# Antibody variants against a Hedgehog/Intein (Hint) domain-containing protein

The target was a Hedgehog/Intein (Hint) domain-containing protein.

Target sequence: MPIPDIFQDHHNGLTGPICGGFDVTPDDGSDLAAMTRGVMVSSAGDVAVVLKNGDAIILPGLAPGVIYPVRVARVLATGTTAAGIKGLI

Starting antibody Fv, numbered sequentially along each chain: VH: EVQLVQSGAEVKKPGASVKVSCKASGYTRSYLTDHWVRQAPGQGLEWIGGIIRALGTAYYRRKFQGRVTMTADTSTSTVYMELSSLRSEDTAVYYCARDWENDESKRGVIYYWGQGTLVTVSS VL: DVQVTQSPSSLSASVGDRVTITCRSSQSVSSSPGFNTLSWYLHKPGKAPQLLIYDASTRASGVPDRFSGSGSGTDFTLTISSLQPEDFATYYCLQDEHKPHTFGQGTKVEIK

Predicted starting complex, target first:
């Protein structure tokens, strides 16, 4: 049984609490299952991404234990050195 | 539609280098992969590696690591593959290729191909 | 590296014949969303390779209905339902789930 959500009628903006997440396997050829509101890593390193607007960049030196507030459409394998990447929504 | 036009055939001596160019007409997103594939005489197709133009990052098959460099010049819509320390077994037709992706599925697949560039390595 | 093996290496057939080519990958090519990232190419001497089938079973634009693909995981099949004279070529499967991407060794189809 799902627990009741007493805030279900509340608008959750882009800066609201993270409500979901998924494991990311970096993949040059595919978008993520969902556009993120944040990313995290388990092992430090760079994360090559395609952002919501289509720009591709390397996010340099991401550290474990940090939520990075970025709207990511794709995590590229070529150029990513971090591991244990999580997409947060 | 995208067309890929490669530089002309090359004849090289062993130990030399070759740089093959691949000029694109038409638009594709720069985060898609541009690939290089070769076919030696009597052999099948062999993937060499790929480059993501937007980042300049590349992945090379291990057997070519240290001898191959892929680069992109976004201002001219051209990608390059340079293969150094050439050997006779590097004689092959070299193809550039580029991903296409479906707007709905957002899945890339190698779809666009250049006409091929014959590189001959002989004494 | 993922090994991809095609069978047969060559075959001879007549116009109108049904031709079946198989492709086996040493590792699963299923992607995270459950798709199979296995494609089939046609290659004629002096021409660039041409995409026939992607995602194991989806026909590329402009490819005749006689070409079909099937399979999942590690075992895949390309079928040409009624061979035509222009289908004489070498056929390759490609897995692009794992890096390095790997082609099968090719299947040469000769018209009798």

All structures and binding effects described here were predicted by computation, and none was measured.

## Heavy CDR-H3 and CDR-H2

The first candidate carried heavy K106S in CDR-H3 and was predicted to be tolerated, with no gain that would displace the parent. Heavy Lys106 had rested against target Asp31 and made a backbone hydrogen bond to target Arg74. Serine stayed against Asp31 and hydrogen-bonded to it, but the link to Arg74 disappeared, while heavy Arg107 gained a salt bridge with target Asp27. These polar gains and losses apparently balanced.

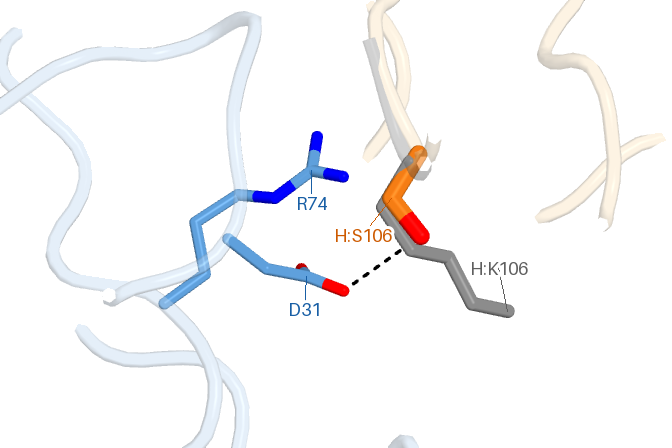
Heavy K106S beside target Asp31 and Arg74, with the old side chain in gray, the new one in orange and target residues in blue. Throughout, dashed lines are the polar contacts of just the one model drawn; some don't hold up in repeat predictions, and the text doesn't count them.

Heavy A54V, in CDR-H2, was computed to be strongly unfavorable and was discarded. The alanine had only grazed target Ala56, and the valine variant could not be placed reliably on the target. There may have been too little room for a branched side chain, although so slight a contact did not establish the cause.

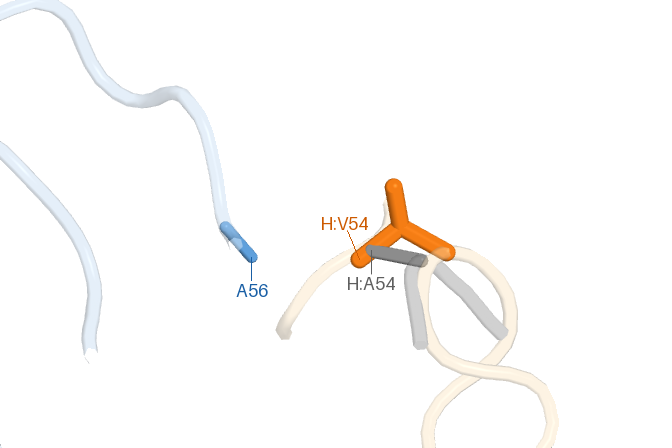
Heavy A54V beside target Ala56.

## Charged contacts at target Asp28 and Arg74

With light K99R in CDR-L3, the modelled interface improved, and this candidate became the parent. The lysine had formed a salt bridge with target Asp28 and a hydrogen bond to target Thr78. Arginine kept both and also lay against target Ala77. Its broad, flat guanidinium group probably added packing while preserving the positive charge that suited the aspartate.

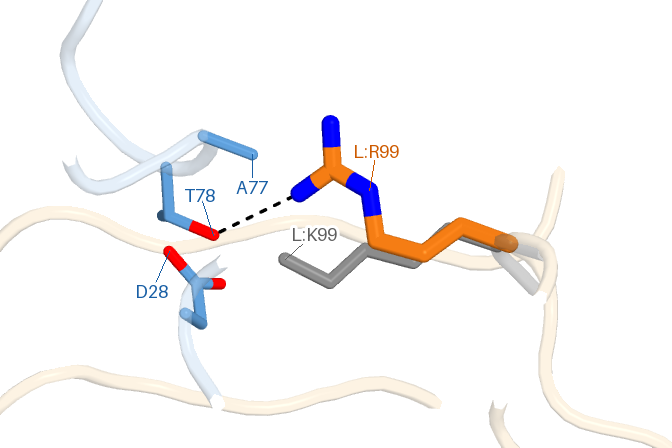
Light K99R with target Asp28, Ala77 and Thr78.

Heavy E101A, in CDR-H3, was inferior by the score and was not retained. The glutamate had formed a salt bridge with target Arg74, whereas the short, uncharged alanine made no lasting contact. Light Glu97 also came close to target Asp27, bringing like charges together. Both the lost attraction and this possible repulsion could have contributed.

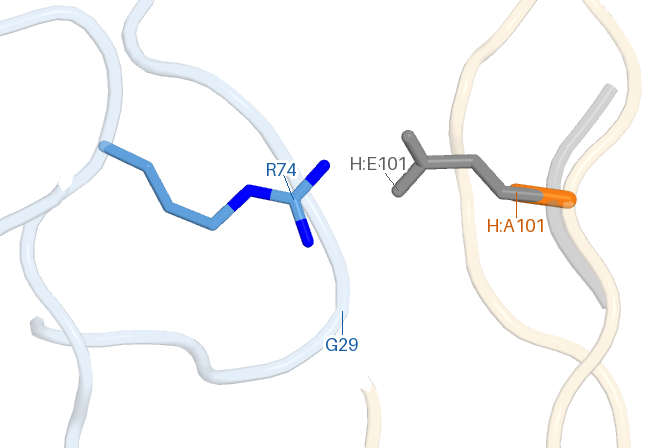
Heavy E101A with target Gly29 and Arg74.

## Heavy CDR-H1 and the other binding loops

A candidate combining heavy L32Q, heavy G108L and light R99F was predicted to be severely damaging, and the parent stood. In that parent, heavy Leu32 in CDR-H1 had skimmed target Arg74, heavy Gly108 in CDR-H3 had bonded backbone to backbone with target Gly29, and light Arg99 had engaged target Asp28, Ala77 and Thr78. The variant yielded no dependable complex. Phenylalanine could not supply arginine's polar bonds, and leucine may have crowded the close backbone approach, but no mutation could be blamed individually.

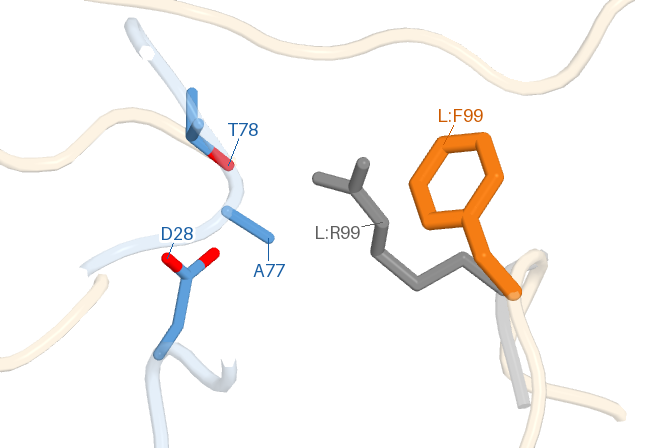
Light R99F with target Asp28, Ala77 and Thr78, the variant superimposed on the parent's pose.

Heavy L32K, Y59D and R107F together made the modelled interface deteriorate sharply and were dropped. Heavy Leu32 and heavy Tyr59, the latter in CDR-H2, had been in marginal contact with target Arg74 and Thr78, respectively, while heavy Arg107 had hydrogen-bonded to target Ser30. The new binding geometry was uncertain. Placing lysine near an arginine and removing a polar side chain from CDR-H3 were both plausible costs, but they could not be separated.

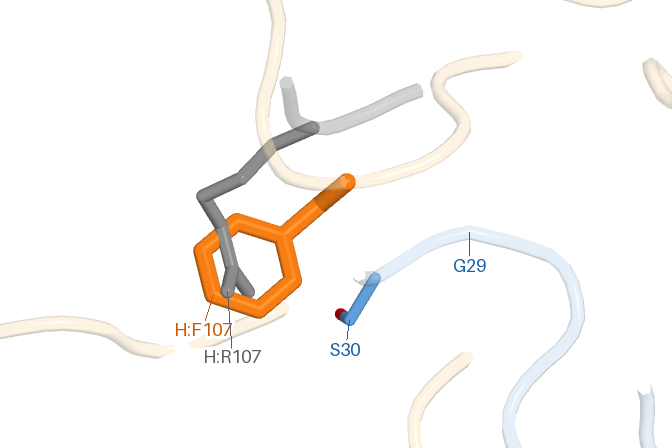
Heavy R107F with target Gly29 and Ser30.

The combination of heavy Y31I, K106D and R107I was far inferior by the score and was rejected. Heavy Tyr31 in CDR-H1 had lain against target Val50 and Arg74, and heavy Lys106 and Arg107 had met target Asp31 and Ser30. No trustworthy placement showed what replaced these contacts. Loss of the aromatic ring, an acid introduced beside target Asp31 and loss of the bond to target Ser30 might each have mattered.

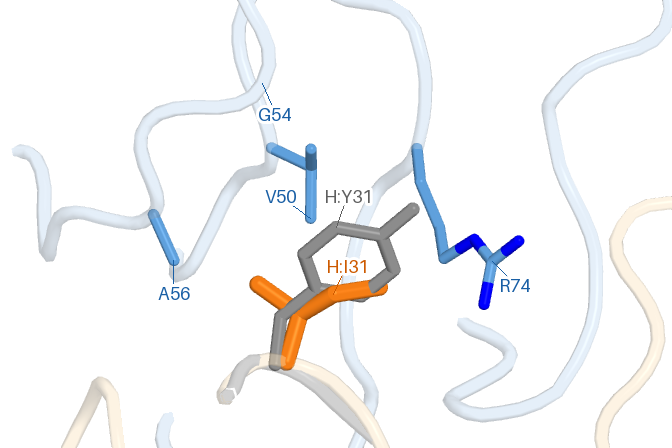
Heavy Y31I with target Val50, Gly54, Ala56 and Arg74, the variant superimposed on the parent's pose.

## The target strand from Ala56 to Ile58

Heavy L55V, in CDR-H2, was computed to be highly unfavorable, so leucine stayed. It had nestled against target Ala56, Ile57 and Ile58, and with valine the antibody had no well-defined position on the target. Because both residues are hydrophobic, the result suggested that shape mattered: valine is shorter and branches nearer the backbone, and may have been unable to cover this nonpolar strand.

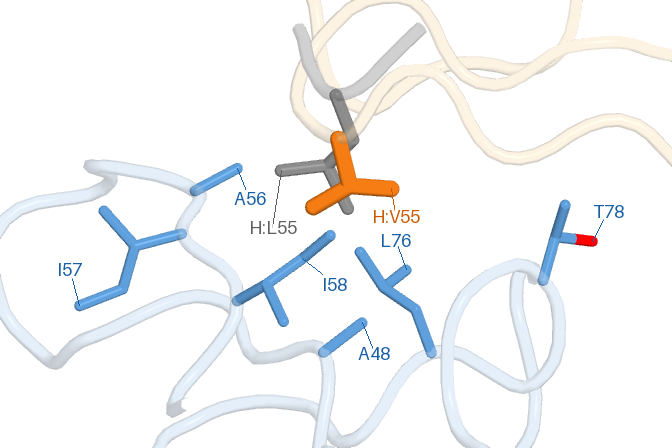
Heavy L55V with target Ala56, Ile57, Ile58 and neighboring residues, the variant superimposed on the parent's pose.

## The target loop around Gly29

Heavy G108S, in CDR-H3, was predicted to be strongly advantageous and joined light K99R in the parent. Serine preserved glycine's backbone-to-backbone hydrogen bond with target Gly29, added a side-chain bond to the same backbone and packed against that residue. Heavy Arg107 lost its bond to target Ser30. The small hydroxyl-bearing side chain appeared to secure the loop contact well enough to outweigh that loss.

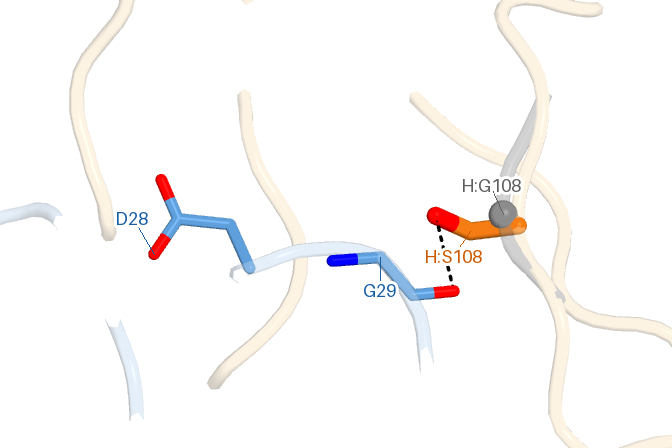
Heavy G108S with target Asp28 and Gly29.

Light P33N, in CDR-L1, left the score essentially unchanged, and the parent was kept. Proline had made no persistent contact, whereas asparagine hydrogen-bonded to the backbone of target Asp31. Heavy Arg107 also gained a bond to the backbone of target Gly29. The contacts did not explain why these additions brought no net benefit.

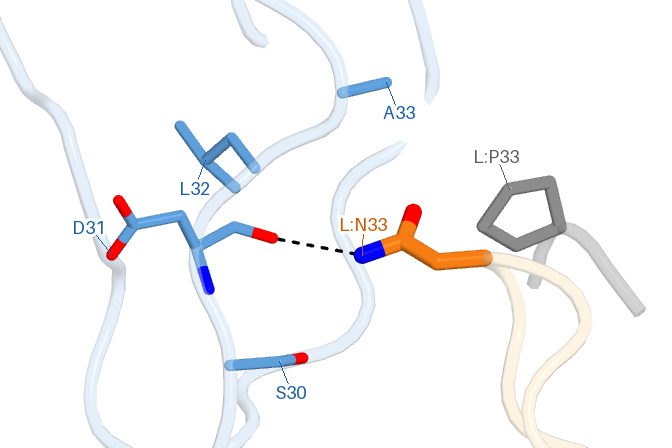
Light P33N with target Ser30, Asp31, Leu32 and Ala33.

## The target loop around Thr78

When heavy T33L, heavy T57K and light R99K were combined, the modelled interface deteriorated greatly, and none was adopted. In CDR-H1, heavy Leu33 pressed a nonpolar side chain against target Asp28, which threonine had scarcely reached. In CDR-H2, heavy Thr57 had contacted target Thr78 and Gly79 and bonded to the Thr78 backbone; lysine instead lay along target Ile58 and Gly79.

Light Arg99, which in this parent lacked the salt bridge to target Asp28, had still engaged target Ala77 and Thr78. Lysine restored the bridge but gave up those contacts. Both chains thus lost bonds to target Thr78, a plausible cost, although the share of each mutation remained unknown.

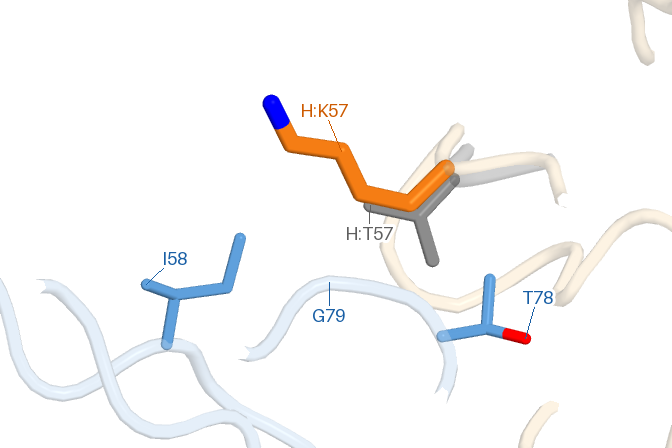
Heavy T57K with target Ile58, Thr78 and Gly79.

## Heavy CDR-H3 near target Ser30, Asp31 and Arg74

Heavy E101Y was computed to be roughly neutral and was not carried forward. Tyrosine exchanged the salt bridge with target Arg74 for packing and a hydrogen bond at target Asp31. Meanwhile, Arg74 lost its bond to the heavy Lys106 backbone and gained one from heavy Ser108. Unlike alanine at this position, tyrosine offered replacement contacts, which probably compensated for the missing charge.

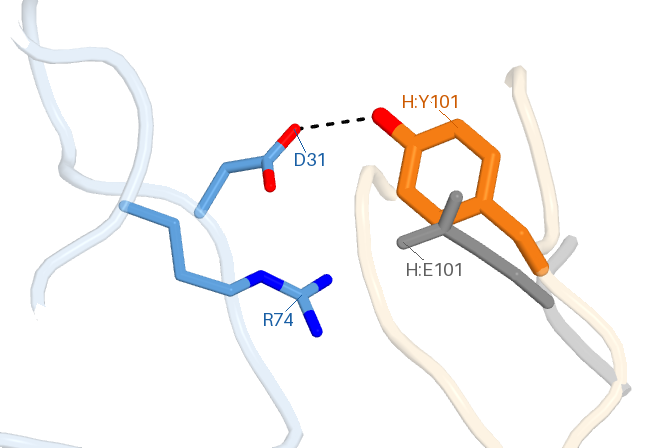
Heavy E101Y with target Asp31 and Arg74.

Heavy K106R with light S30V and S32P was predicted to be tolerated without advantage, leaving the parent in place. Heavy Arg106 retained lysine's contacts and added a salt bridge with target Asp31, but brought its charge near target Arg74. In CDR-L1, where neither serine had made lasting contact, light Pro32 reached target Thr25 and light Val30 remained unengaged. Repulsion between the arginines may have offset the gains.

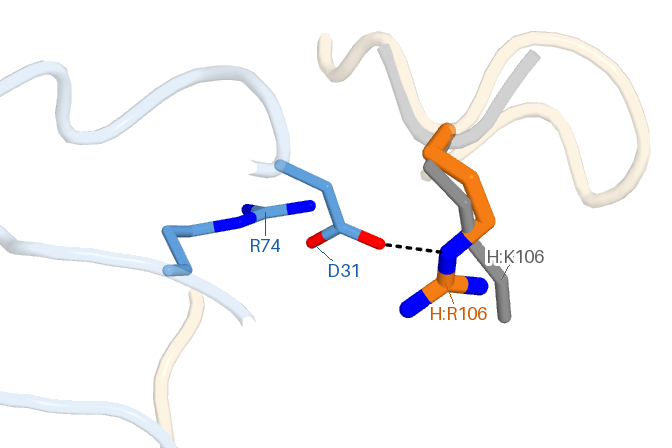
Heavy K106R with target Asp31 and Arg74.

Heavy R107Y was computed to be unfavorable and was set aside. Arginine had only brushed target Gly29 and Ser30 in this parent, and tyrosine kept just the faint contact with Gly29. That small difference hardly explained the result, although losing a positive charge near the target's acidic loop may have contributed.

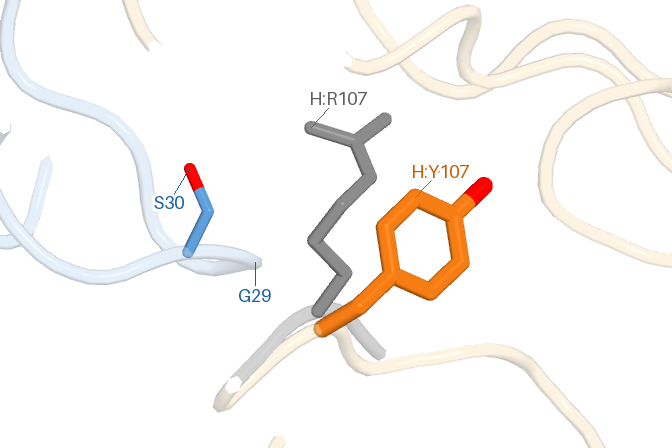
Heavy R107Y with target Gly29 and Ser30.

## Heavy CDR-H2 and the light-chain loops

The candidate bearing heavy T57A, light P33N and light E97R was superior by the score and became the parent. Heavy Ala57 lost threonine's bond to the target Thr78 backbone and only skimmed target Thr78 and Gly79. Light Asn33 again bonded to the backbone of target Asp31, and heavy Arg107 to that of target Gly29. In CDR-L3, light Arg97 just reached target Thr25, whereas glutamate had made no stable contact.

Since light P33N alone had been neutral, the gain presumably involved the other mutations or their combination. Reversing a negative charge near the acidic target loop was a plausible contribution, but light E97R was never tested alone.

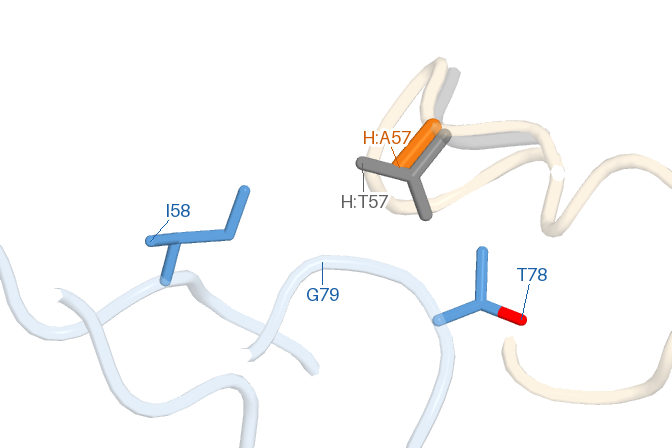
Heavy T57A with target Ile58, Thr78 and Gly79.

## The interface as a whole

This candidate was the best overall, far superior to the start by the score and with a confidently predicted interface. It carried heavy T57A and G108S and light P33N, E97R and K99R.

Final sequence: VH: EVQLVQSGAEVKKPGASVKVSCKASGYTRSYLTDHWVRQAPGQGLEWIGGIIRALGAAYYRRKFQGRVTMTADTSTSTVYMELSSLRSEDTAVYYCARDWENDESKRSVIYYWGQGTLVTVSS VL: DVQVTQSPSSLSASVGDRVTITCRSSQSVSSSNGFNTLSWYLHKPGKAPQLLIYDASTRASGVPDRFSGSGSGTDFTLTISSLQPEDFATYYCLQDRHRPHTFGQGTKVEIK

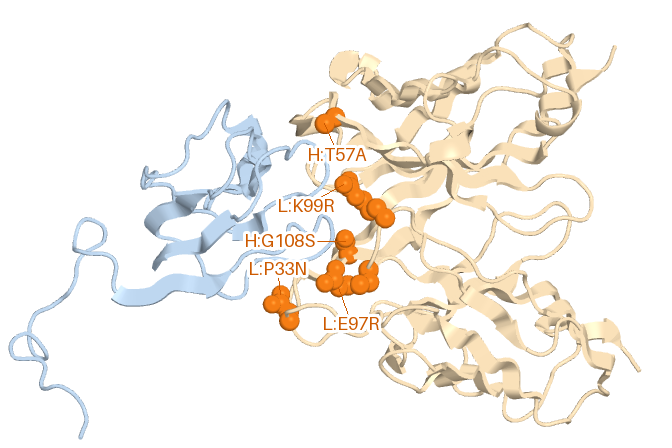
The whole final complex, with the target in pale blue, the binder in pale orange and side chains that differ from the start as orange spheres.

The predictions favored a binder that paired close nonpolar packing with polar contacts to the target's loops. Heavy Tyr31 covered target Val50, heavy Ile52 met target Leu76 and Thr78, and heavy Leu55 lay along target Ala56 to Ile58. In this region they favored a small alanine at heavy position 54 and the reach of leucine at 55, and strongly disfavored valine at either.

On the polar side, the preferred residues were serine at heavy 108 against target Gly29, and arginine at light 99 against target Ala77 and Thr78. Heavy 101 was best served by a side chain that reached a polar partner, as glutamate did with target Arg74 and tyrosine with target Asp31. Heavy 106 accepted several polar residues, whereas heavy 107 fared better as arginine than as tyrosine. The predictions argued against trimming heavy 101 to alanine and, more tentatively, against placing acids near target Asp27, Asp28 and Asp31. They also gave no assurance that an added hydrogen bond would improve a design by itself.